# Fitting a helix to an Armillaria DUF6699 protein

A surface made of aromatic rings, prolines and exposed backbone poses a mixed chemical problem. A binder has to cover its greasy patches without leaving the polar groups between them short of hydrogen-bond partners. Here that surface belongs to a DUF6699 domain-containing protein from Armillaria, and the binder is a 63-residue minibinder. All structures and binding effects below are computed, and none has been tested experimentally.

Target sequence: MRGSWHLLYDVITRRFASQPRCDFNELAVQPPVKYLKINLGYALPPIIVYSRSDVAAGVTLQDIFQELFNVFKTKVPPNVFSAMSKPVQTIATEQFKKRTNGKGNVYHDGTLWSDFLGPNRYFAGLSRRAKDDAWDAWFVPGPQ

Starting binder: SKEDRRKLGKFYYAQGLYYVENPDNATKKLVKKVKKMVKKYGPAYGVSKKELKKLLKALKELE

The predicted pose of the binder on its target:
């Protein structure tokens, strides 16, 4: 699972790094589940992804991709940003500057949650620990 | 904080794994930086010492 990057989904642009080898209607996990708890790690709280399709047996890849996009496009409240450690703030501030072409004020305009991914903006899959009912999301640099 | 170091460890460990498998996507300067950060923060992330040493060795060969 880890170390094999067959899925490289850019959560910002909603594009794959290469031609996708997966069916978006494919079930995200086996056995199928009606919801999937995902630890995004880093600066984000866990999310819950629900099955949205009436015809699918459970949560699909499309359900995950849509929820990742929705979460990562959301602005980070200034008080949440201020509570983060300096190294975390620096990563997000550097990405904010790249995204805005150096225009704007992090404290006035606010970062997006995607800025905390820094260069690791490609979703690369899920892994699961034994006895944990949540899955760990992995984000990696893509091409560039 | 301890939790922040763990999160940074995972962050840089994931970068390292990607660049070892995709060396054309990184400059030697970038690989050196990632190796430094994996060495600094990687121990706080709960990967085995064996896997961490394997990654650091692979990154050294790329720099």
């Amino acid at each position: 699972m880890r170390g094999s990057w067959h899925l490289l989904y850019d959560v910002i642009t909603r594009r794959f790094a290469s031609q996708p080898r997966c069916d978006f209607n494919e079930l995200a996990v086996q056995p199928p589940v009606k919801y999937l708890k995902i630890n995004l790690g880093y600066a984000l709280p866990p999310i819950i992804v629900y099955s949205r399709s009436d015809v699918a047996a459970g949560v699909t890849l499309q359900d995950i991709f849509q929820e990742l996009f929705n979460v990562f496009k959301t602005k980070v409240p200034p008080n949440v940003f201020s509570a983060m450690s300096k190294p975390v703030q620096t990563i997000a501030t550097e990405q904010f500057k790249k995204r805005t072409n150096g225009k704007g004020n992090v404290y006035h305009d606010g970062t997006l949650w995607s800025d905390f991914l820094g260069p690791n903006r490609y979703f690369a899959g899920l892994s699961r620990r034994a006895k944990d009912d949540a899955w760990d999301a992995w984000f990696v640099p893509g091409p560039q | 904080s301890k939790e922040d170091r763990r999160k940074l460890g995972k962050f840089y460990y994931a970068q390292g794994l990607y660049y070892v498998e995709n060396p054309d996507n990184a400059t030697k300067k970038l690989v050196k930086k990632v190796k430094k950060m994996v060495k600094k923060y990687g121990p706080a992330y709960g990967v085995s010492k064996k896997e961490l040493k394997k990654l650091l060795k692979a990154l050294k060969e790329l720099e």

The binder's first helix makes most of the contacts, running from the target's S85 and P87, past Y42 and N120, to W138, P141 and W5. Each trial alters the best design so far, called the parent. Changes come in pairs, so their individual effects can only be inferred.

## R6E/Q15L

R6E/Q15L is predicted to weaken binding. R6E removes a positive charge near the target's R129, which looks sensible, but leucine cannot make Q15's hydrogen bond to the target's N120. That loss may be the cost, though the variant has no reliable pose in which to check. The starting design remains the parent.

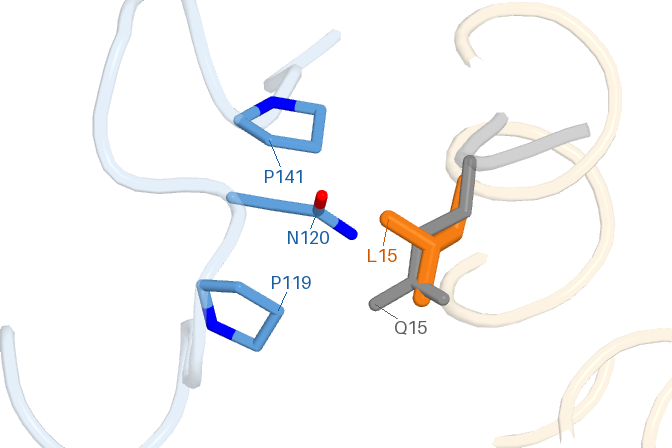
Q15L beside the target's P119, N120 and P141, with the old side chain gray, the new one orange and target residues blue. Dashes in these pictures mark polar contacts in a single prediction; the text counts only contacts that most of the models share.

## Y19L/N25S

Y19L/N25S is predicted to be very harmful. In the parent, Y19 rests against the target's P141, while N25 only grazes G142 and P143. Aromatic rings pair well with proline, and leucine may be a poor substitute, but the modeled placement is uncertain.

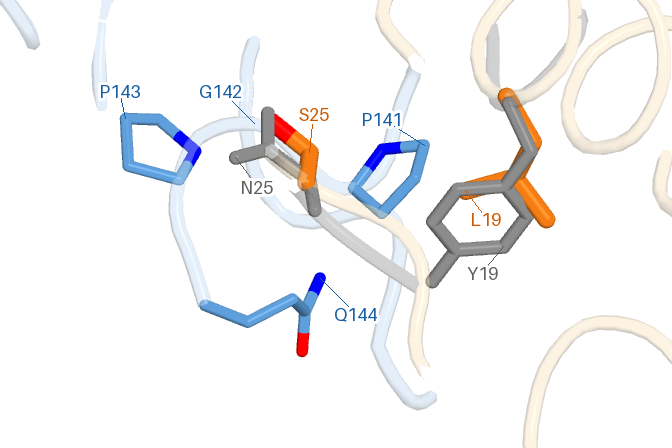
Y19L and N25S with the target's P141 through Q144.

## K7Q/N25H

With K7Q/N25H, binding is predicted to strengthen greatly. Q7 gives up lysine's hydrogen bond to the backbone of the target's Y42 and lies against both G41 and Y42. H25 turns a glancing contact into steady packing with the target's P143. The binder's D4 also gains a hydrogen bond to the S85 backbone and contact with V88. A closer fit at both ends of the helix may explain the gain. This becomes the parent.

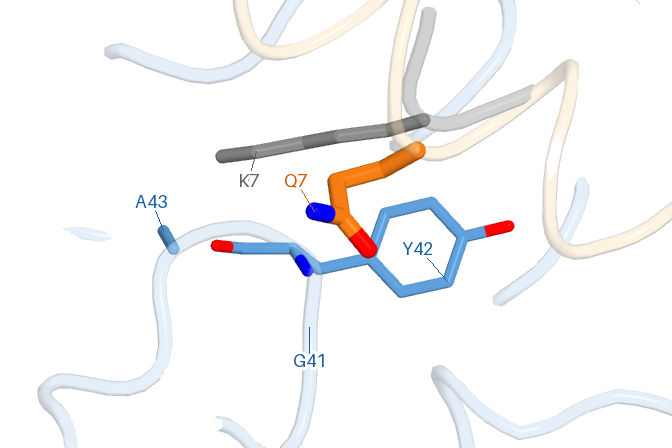
K7Q next to the target's G41, Y42 and A43.

## F11Y/N22I

F11Y/N22I is predicted to weaken binding sharply. The parent's F11 nestles among the target's I91, P119 and N120, whereas N22 has no lasting contact. Tyrosine's added hydroxyl may not fit there, although the model cannot place this variant with confidence.

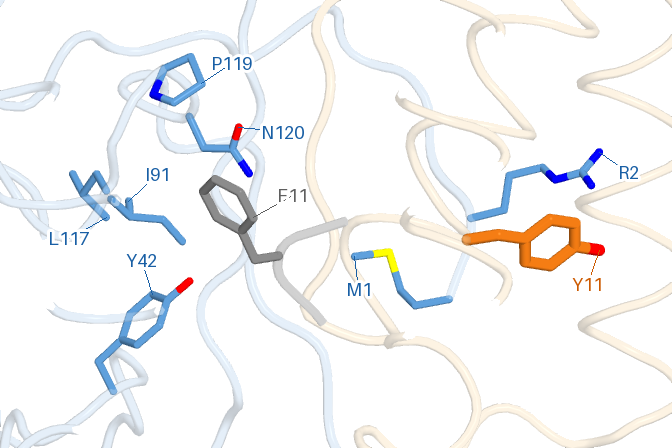
F11Y laid onto the parent's pose, near the target's Y42, I91, L117, P119 and N120.

## Q7F/L17V

Q7F/L17V is predicted to be harmless, with no clear gain. F7 keeps contact with the target's Y42 and trades G41 for V88. V17, though shorter than leucine, still reaches the target's W5. Both positions seem to allow some variety, and the parent stays.

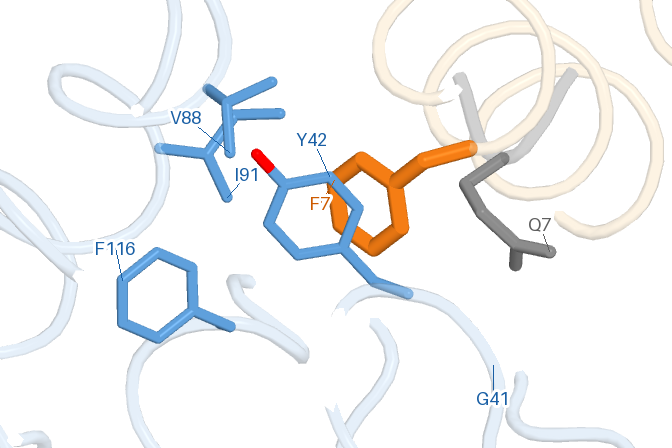
Q7F with the target's G41, Y42, V88, I91 and F116.

## Y19H/N22Q

Y19H/N22Q is predicted to be harmful. Histidine still meets the target's P141, and position 22 remains without a steady partner. The contacts alone do not explain the drop, though tyrosine's larger ring may cover the proline better than either histidine or leucine.

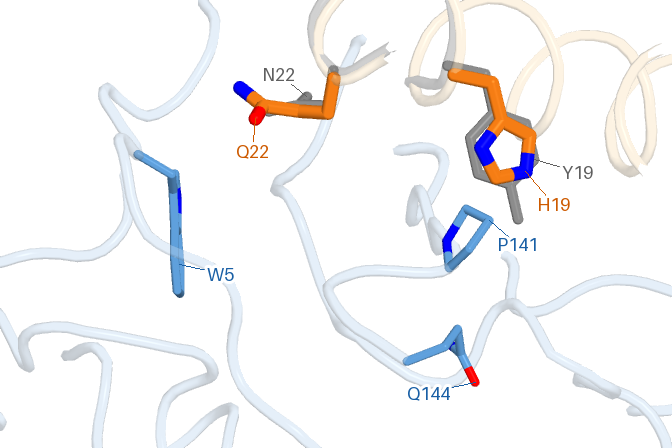
Y19H and N22Q with the target's W5, P141 and Q144.

## Y12L/A14V

For Y12L/A14V, the prediction is much weaker binding. L12 loses tyrosine's faint touch on the target's I91, and V14 takes alanine's place against W138. The binder's F11 gains contact with L117, but its L8 leaves V88, its Y13 leaves W138, and its Q15 loses the hydrogen bond to N120. Extra bulk at position 14 may be nudging the helix out of place.

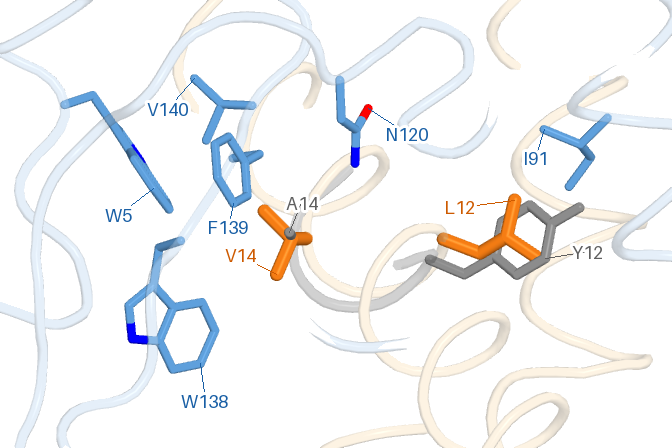
Y12L and A14V with the target's I91, N120, W138, F139 and V140.

## Q15R/L17I

Q15R/L17I is predicted to do considerable harm. Arginine replaces the neutral amide that meets the target's N120 and P141 with a longer, charged group, while isoleucine is a modest change beside W5. Since valine was tolerated at 17, position 15 is the likelier cause, but no dependable pose emerges.

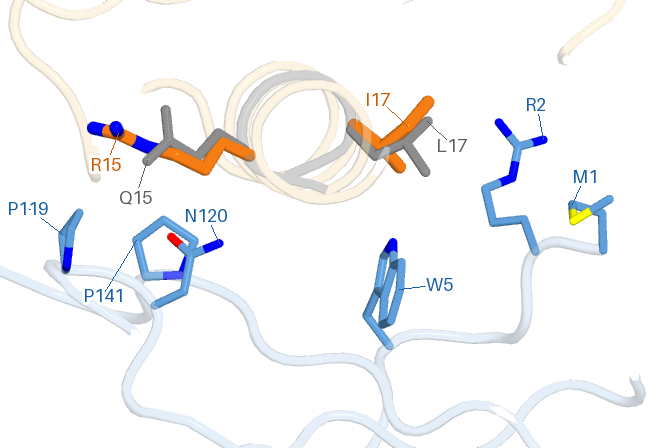
Q15R and L17I with the target's W5, P119, N120 and P141.

## L8I/F11E

L8I/F11E is predicted to weaken binding substantially. I8 shifts from the target's P87 and V88 to I91. E11 forms a hydrogen bond to the target's Y42 and keeps its backbone bond to N120, but loses the ring's packing with I91 and P119. The new bond probably cannot pay for the lost packing and a charge in partly greasy surroundings.

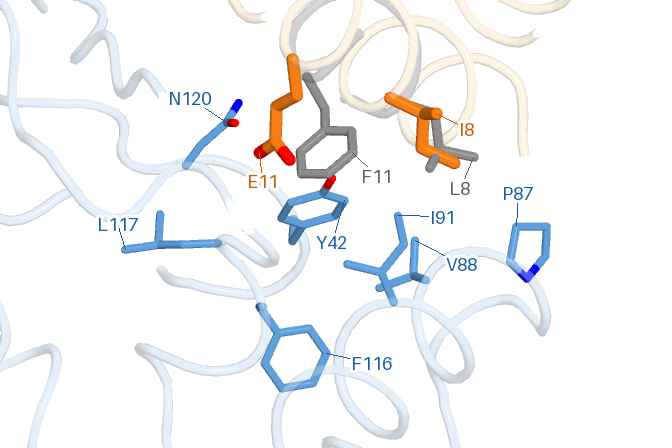
L8I and F11E among the target's Y42, P87, V88, I91 and N120.

## F11W/E21D

F11W/E21D is predicted to be strongly harmful. W11 extends its contacts to the target's Y42, L117 and G118, and donates a hydrogen bond to the L117 backbone. Yet the binder's Q7 loses Y42 and its L8 loses V88, suggesting that the big ring displaces its neighbors. The shorter D21 also loses glutamate's hydrogen bond to the target's W5.

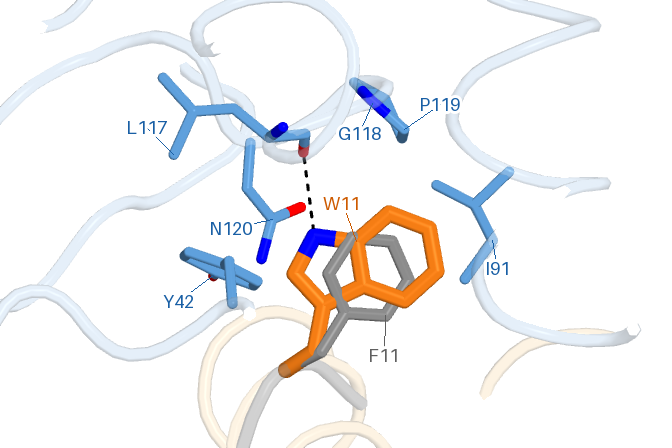
F11W with the target's Y42, I91 and L117 through N120.

## Y18K/E51K

Under Y18K/E51K, predicted binding weakens markedly. Y18 spreads across the target's V140, P141 and G142, while E51 has no stable contact. A flexible, charged lysine probably cannot replace that broad ring, though the variant's position on the target is unresolved.

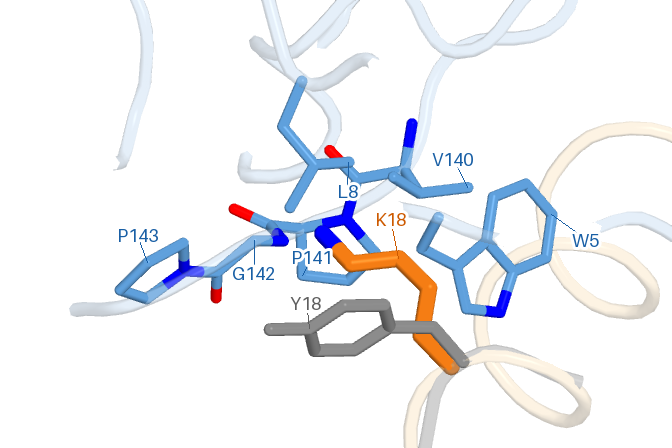
Y18K laid onto the parent's pose, near the target's V140 through P143.

## Q15V/Y45W

Q15V/Y45W is predicted to weaken binding severely. Valine cannot hydrogen-bond to the target's N120 as glutamine does, and tryptophan enlarges the second-helix residue that leans on W138. Either could matter, and the pose is again too uncertain to tell.

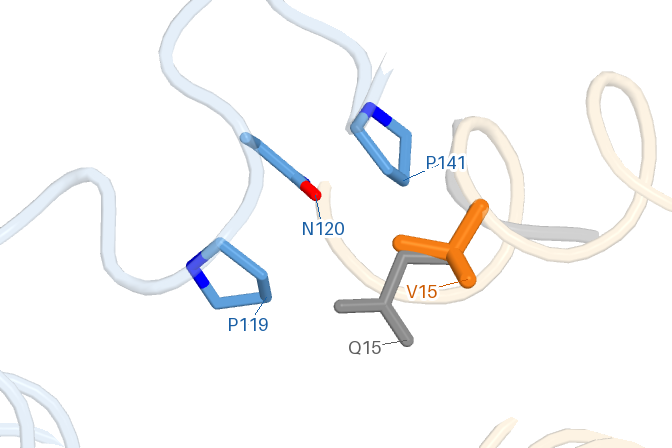
Q15V beside the target's P119, N120 and P141.

## A14L/E21Y

A14L/E21Y is predicted to be highly harmful. Y21 touches the target's M1, G3 and W5 but gives up the hydrogen bond to W5. L14 still meets the target's W138, and the binder's L17 now does too. However, the binder's K10 and Y13 lose their packing with that ring, and Q15 its packing with N120. As with valine, a larger residue at 14 seems to unsettle the helix.

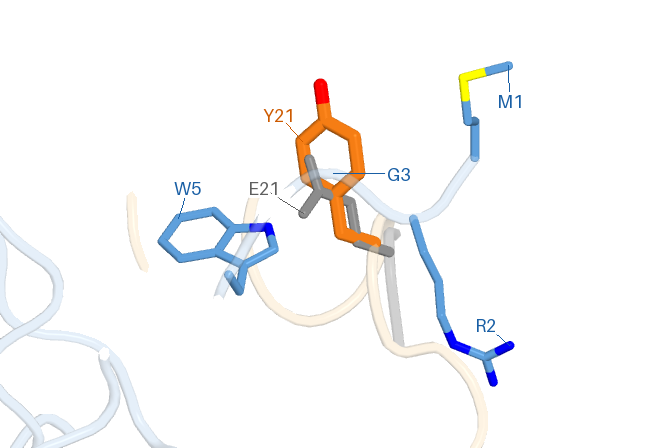
E21Y with the target's M1, R2, G3 and W5.

## L8M/Y12D

L8M/Y12D is predicted to weaken binding by a wide margin. Methionine replaces the leucine that sits against the target's P87 and V88, and aspartate brings a charge to a position near I91. Both could disturb this nonpolar patch, but without a trustworthy pose that remains a guess.

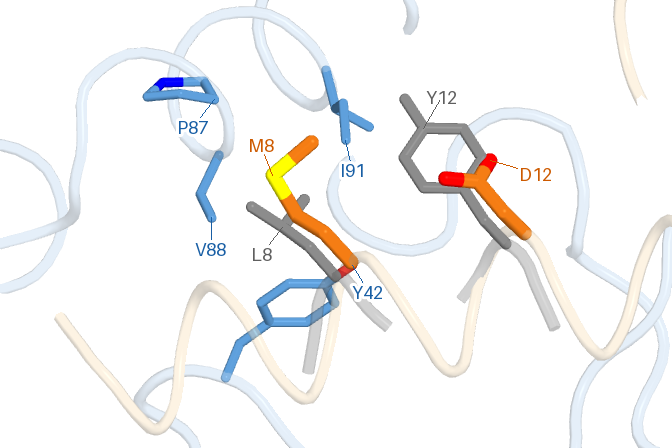
L8M and Y12D with the target's Y42, P87, V88 and I91.

## R5Y/F11H

R5Y/F11H is predicted to be helpful. Where R5 had no steady partner, Y5 lies against the target's S85 and P87. H11 loses P119 but keeps I91 and the backbone bond to N120, and adds side-chain hydrogen bonds to Y42 and N120. The binder's S1 gains a backbone hydrogen bond to S85, and its Y12 settles against I91.

Histidine may suit this spot because it is polar, unlike phenylalanine, more compact than tyrosine or tryptophan, and a ring, unlike glutamate. Y5 could equally account for the gain. Both changes carry forward.

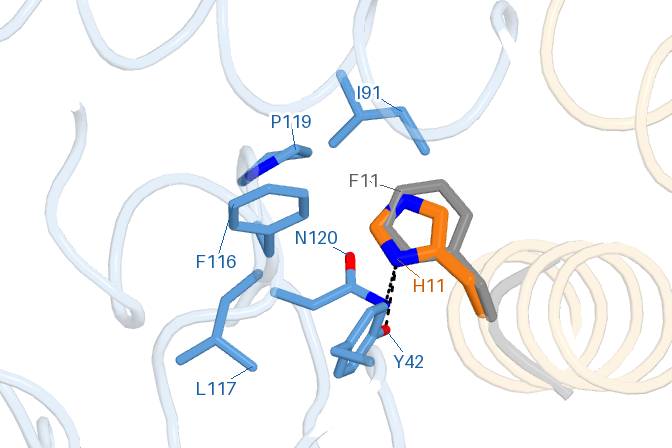
F11H among the target's Y42, I91, F116, L117, P119 and N120.

## S1N/L30Q

S1N/L30Q is predicted to leave binding essentially unchanged. N1 keeps the hydrogen bond to the target's S85, as expected for a bond made through the backbone. Q30 only brushes Q144, where L30 had no steady contact. The binder's Y41 gains contact with P87 while its Q15 loses packing with N120. The parent is retained.

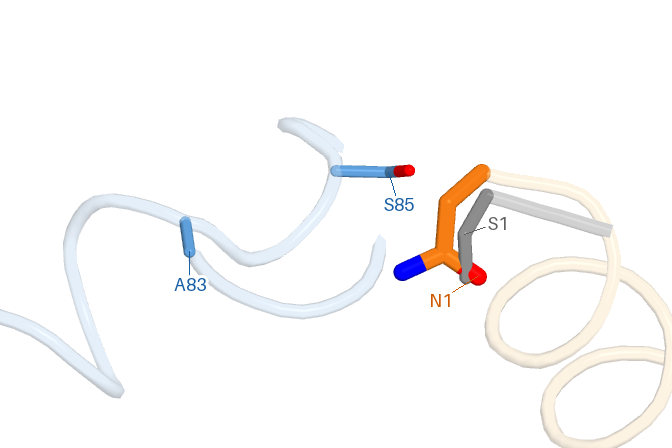
S1N near the target's A83 and S85.

## The final design

The best design carries R5Y/K7Q/F11H/N25H. Its interface is modeled with confidence, and it is predicted to bind much more strongly than the starting design.

Final binder: SKEDYRQLGKHYYAQGLYYVENPDHATKKLVKKVKKMVKKYGPAYGVSKKELKKLLKALKELE

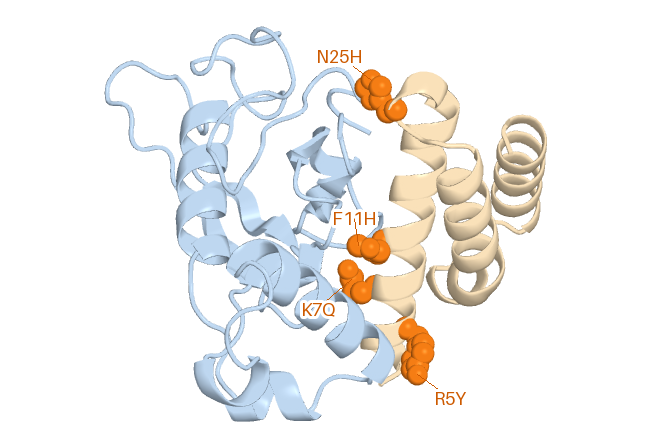
The final complex, with the target pale blue, the binder pale orange and the changed side chains as orange spheres.

## What this target wants

The predictions favor a closely seated first helix, with the caveat that no change was tried alone. At its center, they favor a compact, hydrogen-bonding ring at binder position 11 for the target's Y42 and N120, and glutamine at 15 for N120. Alanine at 14 appears to leave room for the target's W138, which the binder's K10 and Y45 also contact.

Rings are favored opposite the target's prolines: Y5 at P87, Y18 and Y19 at P141, and H25 at P143. The binder's L8 and Y12 cover the nonpolar P87, V88 and I91 patch, while its D4 hydrogen-bonds to S85. Positions 1, 7, 17 and 30 show some tolerance.

The predictions argue against extra bulk at 11 or 14, an acid at 11 or 12, and replacing L8, Q15, E21 or the tyrosines at 18 and 19. They also give little reason to chase new contacts for one side chain when its neighbors lose theirs.